The target is the flagellar protein FlgN from Pseudomonadota, or possibly one domain of it: MTQAVQLVTSVIESCEKFTTLLLEENEALKDRRIPEVEEKLKEKRHLAAKVEKLLSTLKISFAQVKADQTATEKLPELTTVVNNYQKAARKNTVLLQAAHTATNDFINLVRSAVESKKPKVQTYGETGSMRQTENTTKLIDKDI

The starting design is a 69-residue minibinder: MEEEEREERRAFRELFLRKLEELGIDPGEELDLEDVMRAYREQLRFFFEAIMITGKLSVRSFKKEFLEA

Co-folded model of the target and the binder:
Amino acid sequence: MTQAVQLVTSVIESCEKFTTLLLEENEALKDRRIPEVEEKLKEKRHLAAKVEKLLSTLKISFAQVKADQTATEKLPELTTVVNNYQKAARKNTVLLQAAHTATNDFINLVRSAVESKKPKVQTYGETGSMRQTENTTKLIDKDI
Amino acid sequence: MEEEEREERRAFRELFLRKLEELGIDPGEELDLEDVMRAYREQLRFFFEAIMITGKLSVRSFKKEFLEA
Repeated sequence: MTQAVQLVTSVIESCEKFTTLLLEENEALKDRRIPEVEEKLKEKRHLAAKVEKLLSTLKISFAQVKADQTATEKLPELTTVVNNYQKAARKNTVLLQAAHTATNDFINLVRSAVESKKPKVQTYGETGSMRQTENTTKLIDKDI
Repeated sequence: MEEEEREERRAFRELFLRKLEELGIDPGEELDLEDVMRAYREQLRFFFEAIMITGKLSVRSFKKEFLEA
């Protein structure tokens, strides 16, 4: 098996494994099973780094892949795998952004409620204006 | 996508409010509230990191340059 075939095969296999992890994470997020999502972070970090490295290597070596007929014949499979990954990753981003924003909203709501209770010690006649600030944490995610 | 994100955000928010009620935590009880709030701030950082991991691995340009060309 040539280096080109091994590289394409490794990209396919790692991308499929990462996609499976994302699909499992997406189901846990839909079911609000947050501890399971947290348990997956270490593996997610590892798999993402592996796929990123393999994709970078594939980009640099792409001429070598195109010169190898067996490796080239695997490119339609790679396309399918990358498309499946992209679909899972888009859903994953939507779900995680919803969870992140809801967590931030909740933190600010509780903080605001606590600050409203503190006025019992404020000086009479100089009530400050109430500040209701919501920190909007928007991550600029592009299409995956 | 925007409607789905909004619906999921509302569902997560309702979950978190229900959990707070189940714990019986009064926002004025600083010791218990501080521990709960620390956990939620850690959750916020966790979700941020999880988003960044997925976002760093973008395949759009790879597809255009190598699979569609």

The site is almost entirely helical. The binder's first two helices lie along the target's K91 to V110 stretch and the region around L29 to R45. A loop and a third helix continue across the target's F18, V51 to F62 and L78 to Q86. All the structures here are computed, and every gain or loss in binding is a model's estimate rather than a measurement. Each design changes the best design so far, beginning with the starting binder.

Does E8R+F62R improve or worsen binding? In helix 1, E8 forms salt bridges with the target's K30 and R32. In helix 3, the binder's F62 rests against the target's L55, L58, K59 and L78.

Prediction: It worsens it greatly. The binder shifts, R8 sits near the like-charged target R32, and R62 only grazes the target's Q86. Charge repulsion and the loss of a well-seated aromatic ring could both contribute.

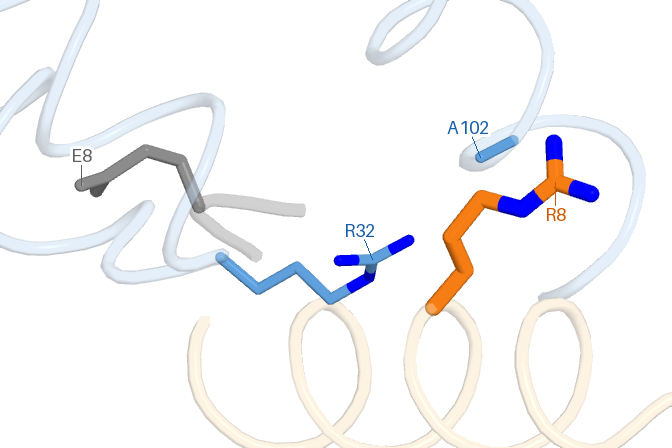
E8R near the target's R32 and A102, with the old binder overlaid on the new pose, the old side chain gray, the new one orange and target residues blue. Dashes in these pictures mark polar contacts in a single prediction; the description keeps to bonds found in a majority of the models.

Is I51V+L67Y worth trying? I51, in helix 2, touches the target's L96, Q97 and H100, while L67, in helix 3, meets its L78, T79 and V82.

Prediction: Probably not; binding is expected to fall steeply. V51 touches the target's T93 and L96 but loses Q97 and H100, and Y67 only brushes T79. Valine may be too short, and tyrosine too bulky to settle where leucine does.

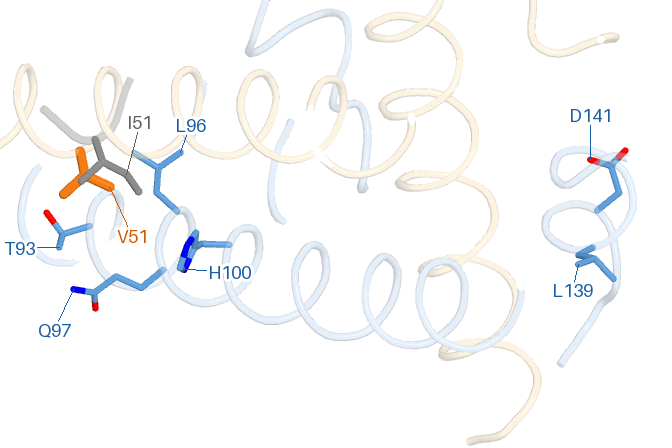
I51V with the target's T93, L96, Q97 and H100.

Would you expect R9H+I53Q to loosen the binder's hold? R9, in helix 1, lies over the target's A98, T101 and A102 and forms salt bridges with D105 and E134. I53, in helix 2, leans on the target's K44 and R45.

Prediction: No, the modelled hold is about the same, so the starting design stays. The binder shifts and H9 loses the salt bridges, while Q53 keeps isoleucine's partners and adds the target's A48. New contacts elsewhere along helix 1 may compensate.

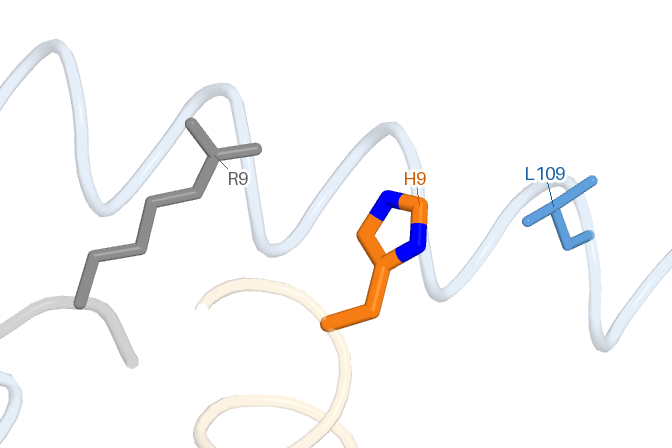
R9H beside the target's L109, with the old binder overlaid on the new pose.

Would I regret ordering R9Y+L15A+F62Y? This replaces R9, the partner of the target's D105, along with L15, which touches its R32 from helix 1, and the helix 3 ring beside its L55 and L58.

Prediction: Probably; computed binding gets worse. Y9 hydrogen-bonds to the target's D105, A15 has no lasting contact, and Y62 trades the target's K59 for V82. Lost packing at position 15 or a hydroxyl among leucines at 62 might be the cost.

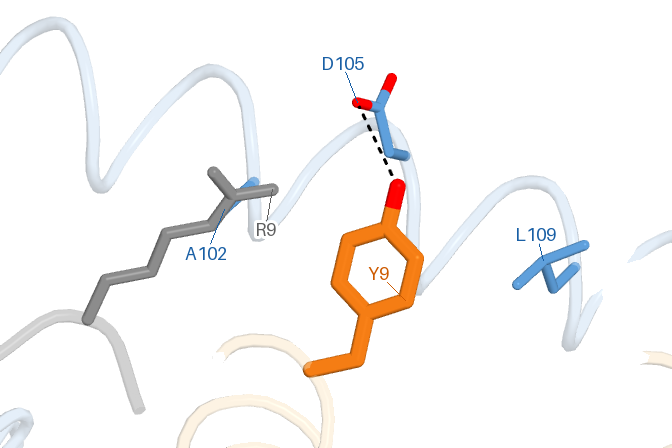
R9Y with the target's A102, D105 and L109, the old binder overlaid on the new pose.

Does E5F+Y40A strengthen binding? E5, in helix 1, touches the target's A98, and Y40, in helix 2, lies against its F106 and I107.

Prediction: Yes, it strengthens it, and this becomes the best design so far. F5 spreads across the target's Q97, A98 and T101, an uncharged surface that plausibly suits a ring better than a carboxylate. A40 keeps tyrosine's partners, and the binder's V36 now reaches the target's F106. The gain could come from either change or both.

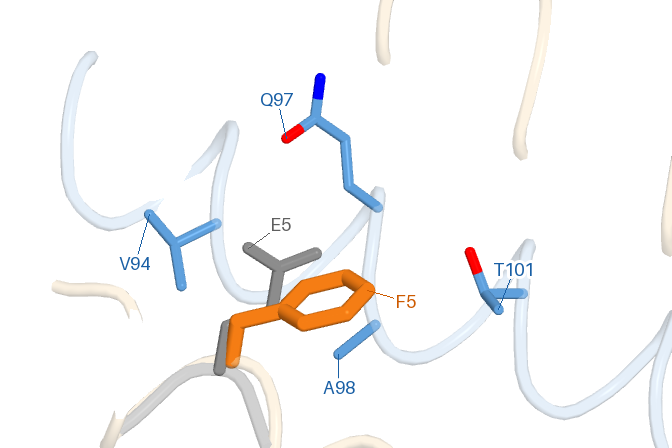
E5F with the target's V94, Q97, A98 and T101.

Which way does F5L+V59N+K63L move binding? F5 covers the target's Q97, A98 and T101. In helix 3, V59 touches the target's V82, Y85 and Q86, and K63 hydrogen-bonds to N83 and Q86.

Prediction: Binding worsens. L5 no longer reaches the target's T101, N59 loses steady contact, and L63 touches L55 and V82 but cannot make lysine's hydrogen bonds. Each loss may play a part.

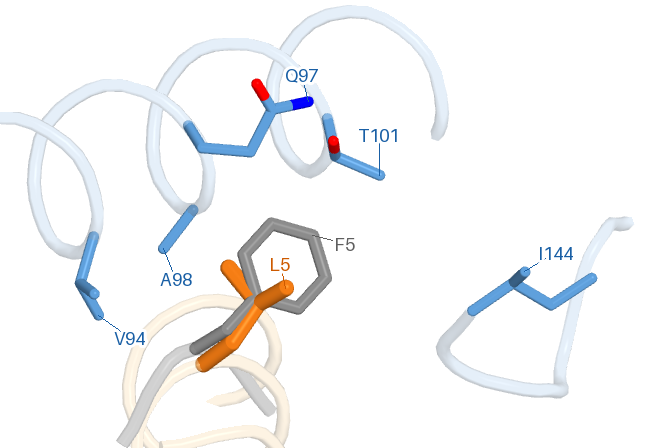
F5L with the target's V94, Q97, A98 and T101.

How about R13I+F66E: is it worth making? In the best design so far, R13 in helix 1 touches the target's L109 and forms a salt bridge with D105. F66, in helix 3, rests on the target's K59 and F62.

Prediction: Probably not; a large drop is expected. I13 touches the target's D105 without pairing charges, and E66 barely reaches either of the ring's partners. A nearby lysine apparently does not make glutamate a substitute for aromatic packing, though the change at 13 may also matter.

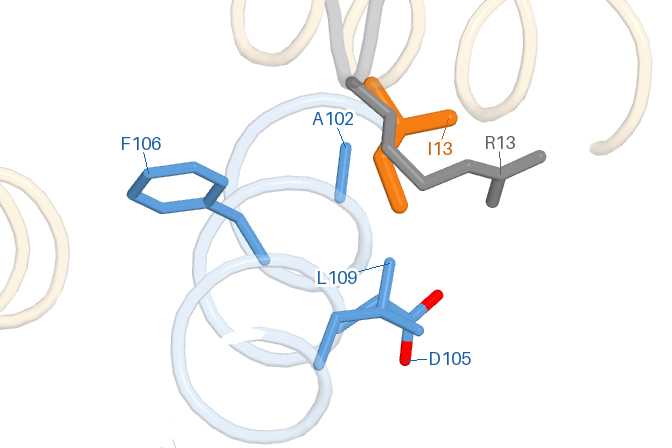
R13I with the target's A102, D105, F106 and L109.

Will A11W+R13I+M37F loosen the hold? A11, in helix 1, only grazes the target's R32, R13 pairs with its D105, and M37, in helix 2, touches its I107 and V110.

Prediction: Yes, it loosens considerably. W11 gains contact with the target's R32 and I34, and F37 adds R111, but I13 loses touch. The binder shifts, and the start of helix 1 leaves the target's V94 and Q97. The larger rings may gain their contacts by displacing the binder.

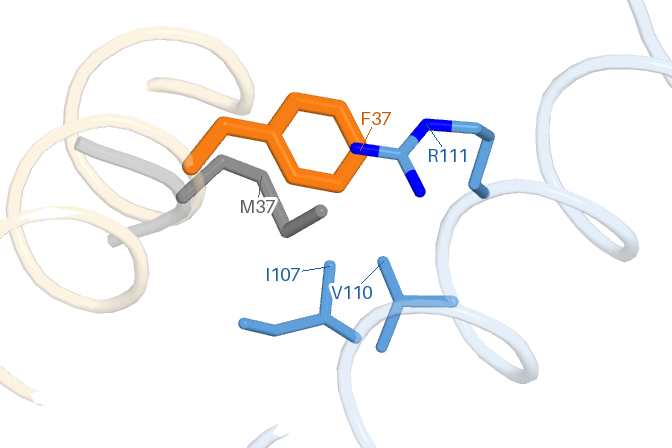
M37F with the target's I107, V110 and R111.

Is A11L+L44R an order I'd regret? A11 sits at the edge of the target's R32, while L44, in helix 2, lies against its H100, T103 and N104.

Prediction: Probably; modelled binding gets worse. L11 still only skims the target's R32. R44 hydrogen-bonds to the target's N104 but loses T103 and brings positive charge near R111, which may outweigh the new bond.

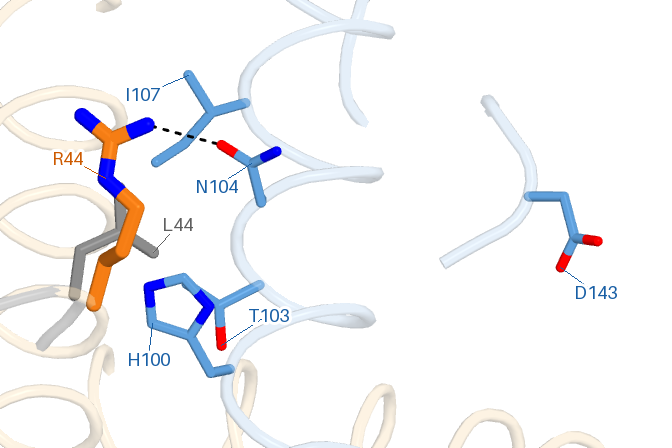
L44R with the target's H100, T103, N104 and I107.

Does F16Q+R45S+F66Y make binding stronger? F16, in helix 1, sits among the target's I34, A102, T103 and F106. The binder's R45, in helix 2, has no steady partner, and F66 touches the target's K59 and F62.

Prediction: No, it is expected to weaken. Q16 hydrogen-bonds to the target's T103 and keeps F106, but loses I34 and A102. S45 stays out of contact and Y66 keeps the same partners, making the missing ring at 16 the likeliest cause.

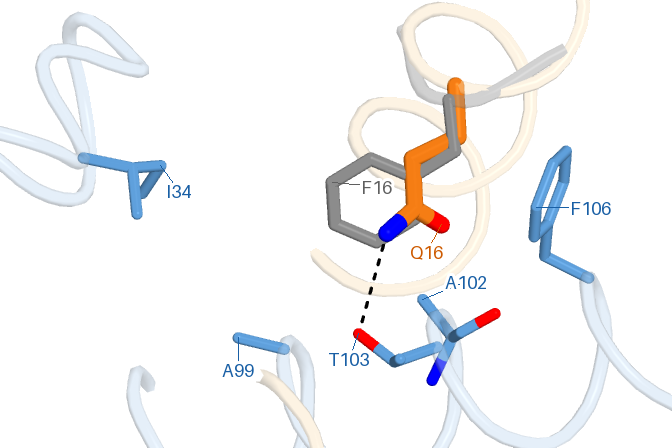
F16Q with the target's I34, A99, A102, T103 and F106.

Is binding better or worse with L17Y+A50S? L17, in helix 1, touches the target's F106. A50, in helix 2, meets the target's L96 and makes a backbone hydrogen bond to K44.

Prediction: Worse. Y17 moves to the target's L109. S50 adds hydrogen bonds to the target's E25 and K44, but the binder's T54 loses its own bond to K44. Serine may be competing with an existing interaction, and tyrosine's departure from F106 could also hurt.

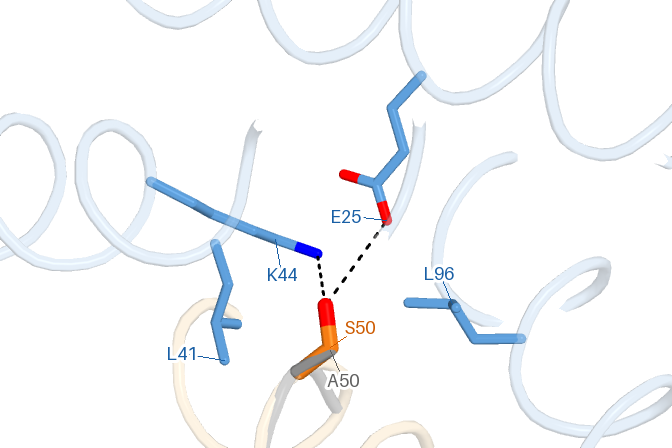
A50S with the target's E25, L41, K44 and L96.

Is E4A+L57E worth a try? E4, in helix 1, touches the target's K91 and V94. L57, in the loop before helix 3, nestles among the target's F18, V51, E52 and Y85, with a backbone hydrogen bond to Y85.

Prediction: Not for binding; no real change is expected, and the changes are not kept. Neither A4 nor E57 holds a steady contact, so the result is surprising. Neighbours may compensate, as the binder's T54 now bonds to the target's Y85, V59 meets L55, and S61 bonds to K59.

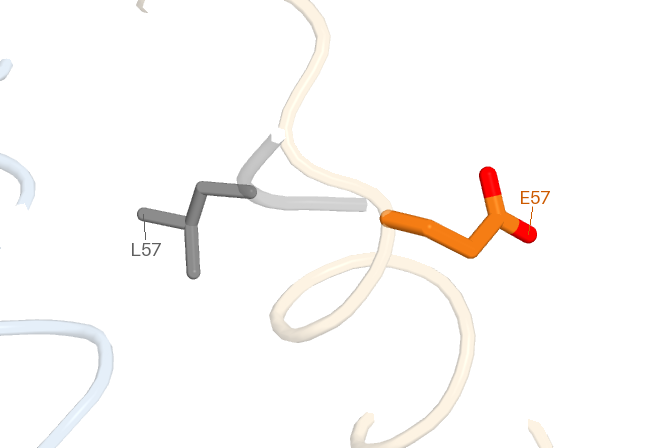
L57E, with the old binder overlaid on the new pose and no target residue close enough to be drawn.

Should F16Y+L44P+L57Q loosen the binder's grip? F16 sits between the target's I34 and F106, L44 lies along its H100 to N104, and L57 contacts its F18 and Y85.

Prediction: Yes, it loosens sharply. The binder shifts, Y16 keeps only the target's F106, P44 touches T103 and I107, and Q57 loses steady contact. Proline is the main suspect, since it disrupts backbone hydrogen bonding within a helix, but it is not tested alone.

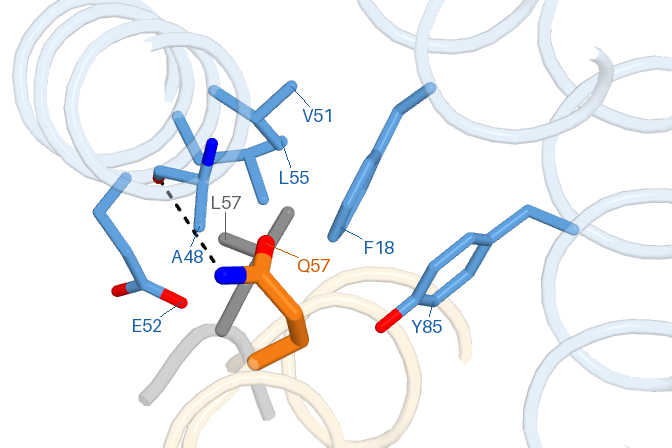
L57Q with the target's F18, A48, V51, E52, L55 and Y85.

Would I be sorry to have ordered M1V+F16D? M1, at the binder's tip, touches the target's V94, and F16 contacts its I34, A102, T103 and F106.

Prediction: Probably; computed binding falls. V1 only brushes the target's V94, and D16 retains just F106. A short, charged side chain is likely a poor replacement for a ring on this largely nonpolar patch.

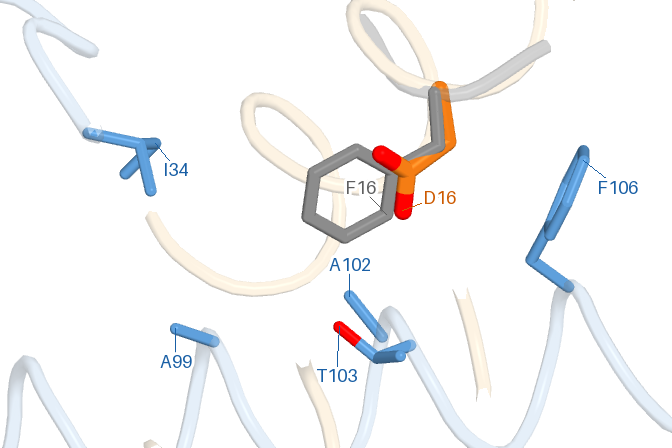
F16D with the target's I34, A99, A102, T103 and F106.

Does F12W+I51L+E68D strengthen binding? F12, in helix 1, sits among the target's L29, R32, I34 and A99. I51 touches the target's L96, Q97 and H100, and E68, in the binder's tail, has no steady partner.

Prediction: Yes, it does, and this is now the best design so far. W12 keeps the old partners and adds the target's A102. L51 trades the target's H100 for T93 while, unlike valine, keeping Q97, and D68 stays out of contact. The binder's Q43 and F46 also gain the target's I34. Fuller packing probably explains the gain, which comes despite R13 losing its salt bridge, but no single change can claim it.

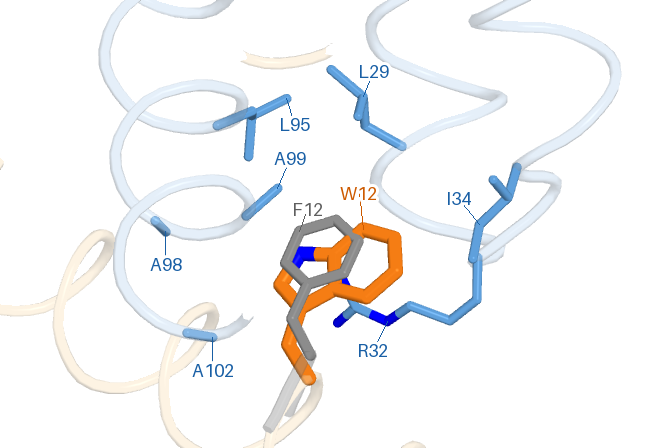
F12W with the target's L29, R32, I34, L95, A98, A99 and A102.

Does L15F+F16Y help or hurt binding? L15 touches the target's R32, and F16 now contacts its A102, T103 and F106.

Prediction: Neither; it looks neutral, so the best design so far stands. F15 adds the target's I34, while Y16 loses A102 but hydrogen-bonds to T103. Tyrosine seems tolerable here, perhaps because it keeps the ring, so it may not be what undermines the earlier proline design.

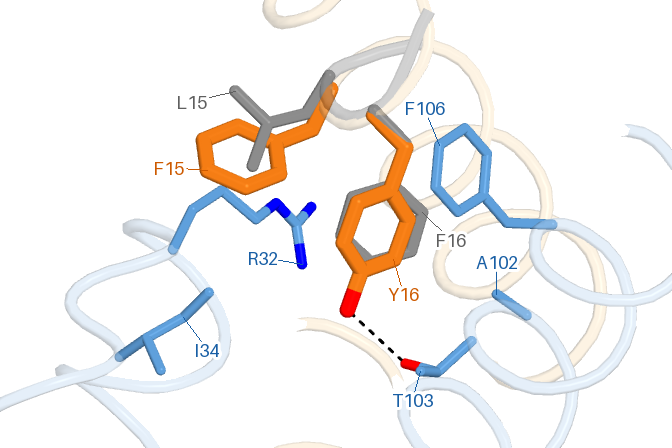
L15F+F16Y with the target's R32, I34, A102, T103 and F106.

Is there a case for L15E+E30I+F48D? L15 rests against the target's R32. In helix 2, E30 has no steady partner and F48 touches the target's H100.

Prediction: Probably not; binding is expected to fall. E15 touches the target's R32 without forming a salt bridge, I30 makes no steady contact, and D48 still meets H100. The partners are unchanged, so the contacts do not explain the loss.

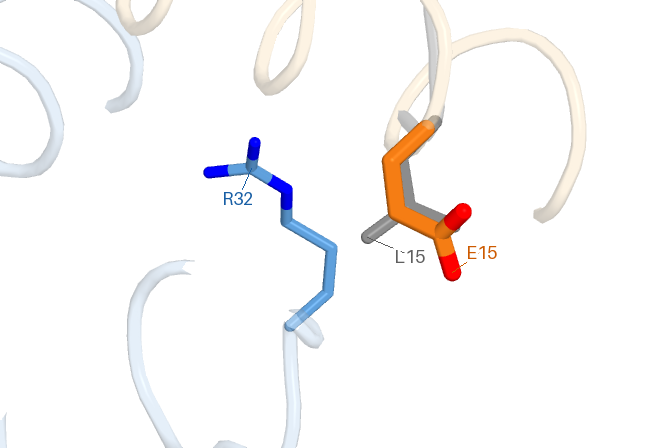
L15E beside the target's R32.

Would M1D+E65S loosen the hold? M1 touches the target's V94, and E65, in helix 3, has no lasting contact.

Prediction: No, the modelled hold is essentially unchanged, and the changes are not kept. D1 only skims the target's V94, and S65 grazes its K59 and F62. Both positions appear to be peripheral.

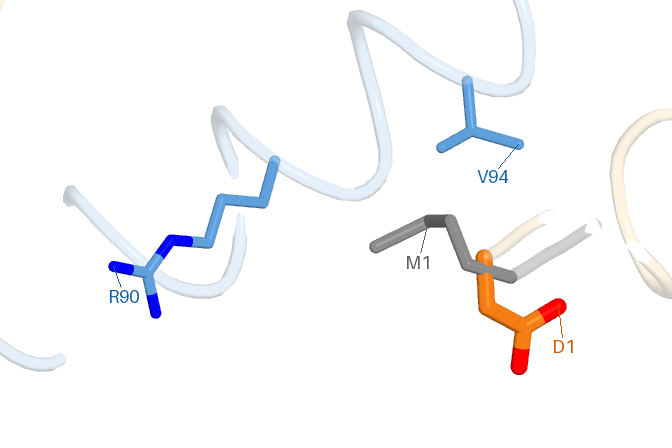
M1D with the target's R90 and V94.

The best design overall carries E5F+F12W+Y40A+I51L+E68D. It is predicted to bind far better than the starting design, with a confidently modelled interface.

Its sequence is: MEEEFREERRAWRELFLRKLEELGIDPGEELDLEDVMRAAREQLRFFFEALMITGKLSVRSFKKEFLDA

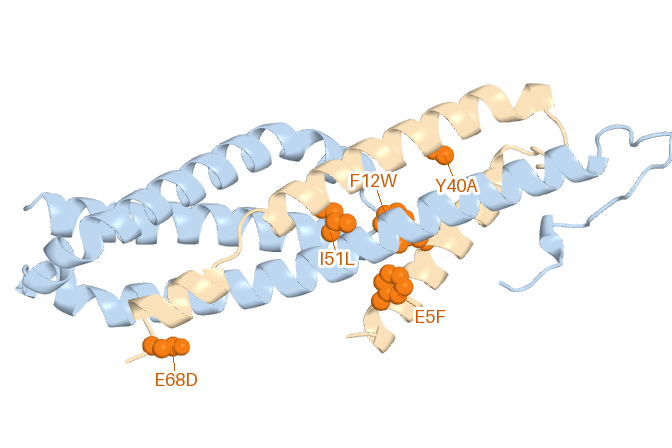
The whole final complex, with the target pale blue, the binder pale orange and the side chains that differ from the start shown as orange spheres.

So what does this target want? Most changes are tested in groups, so these preferences are inferences. In binder helix 1, the predictions favor aromatic side chains: F5 across the target's Q97 to T101, W12 between its L29, I34 and A102, and phenylalanine or perhaps tyrosine at 16 against its F106. They also favor an acidic residue at 8, facing the target's R32.

In helix 2, the favored design has a small A40, with M37, L44, F46, F47 and L51 supplying nonpolar packing, and keeps A50 and T54 hydrogen-bonded to the target's K44. In helix 3, the predictions favor keeping V59, F62, F66 and L67 on the surface from the target's L55 to Y85, with K63 bonding to its N83 and Q86. Binder positions 1, 4, 9, 53, 57 and 65 look more forgiving, even though some are in close contact.

The predictions argue against positive charge facing the target's R32 or R111, proline within helix 2, and small polar or charged replacements for the rings at binder positions 16, 62 and 66. Extra bulk is doubtful where it accompanies a displaced binder, and a new hydrogen bond is no assurance of better predicted binding when it costs existing packing.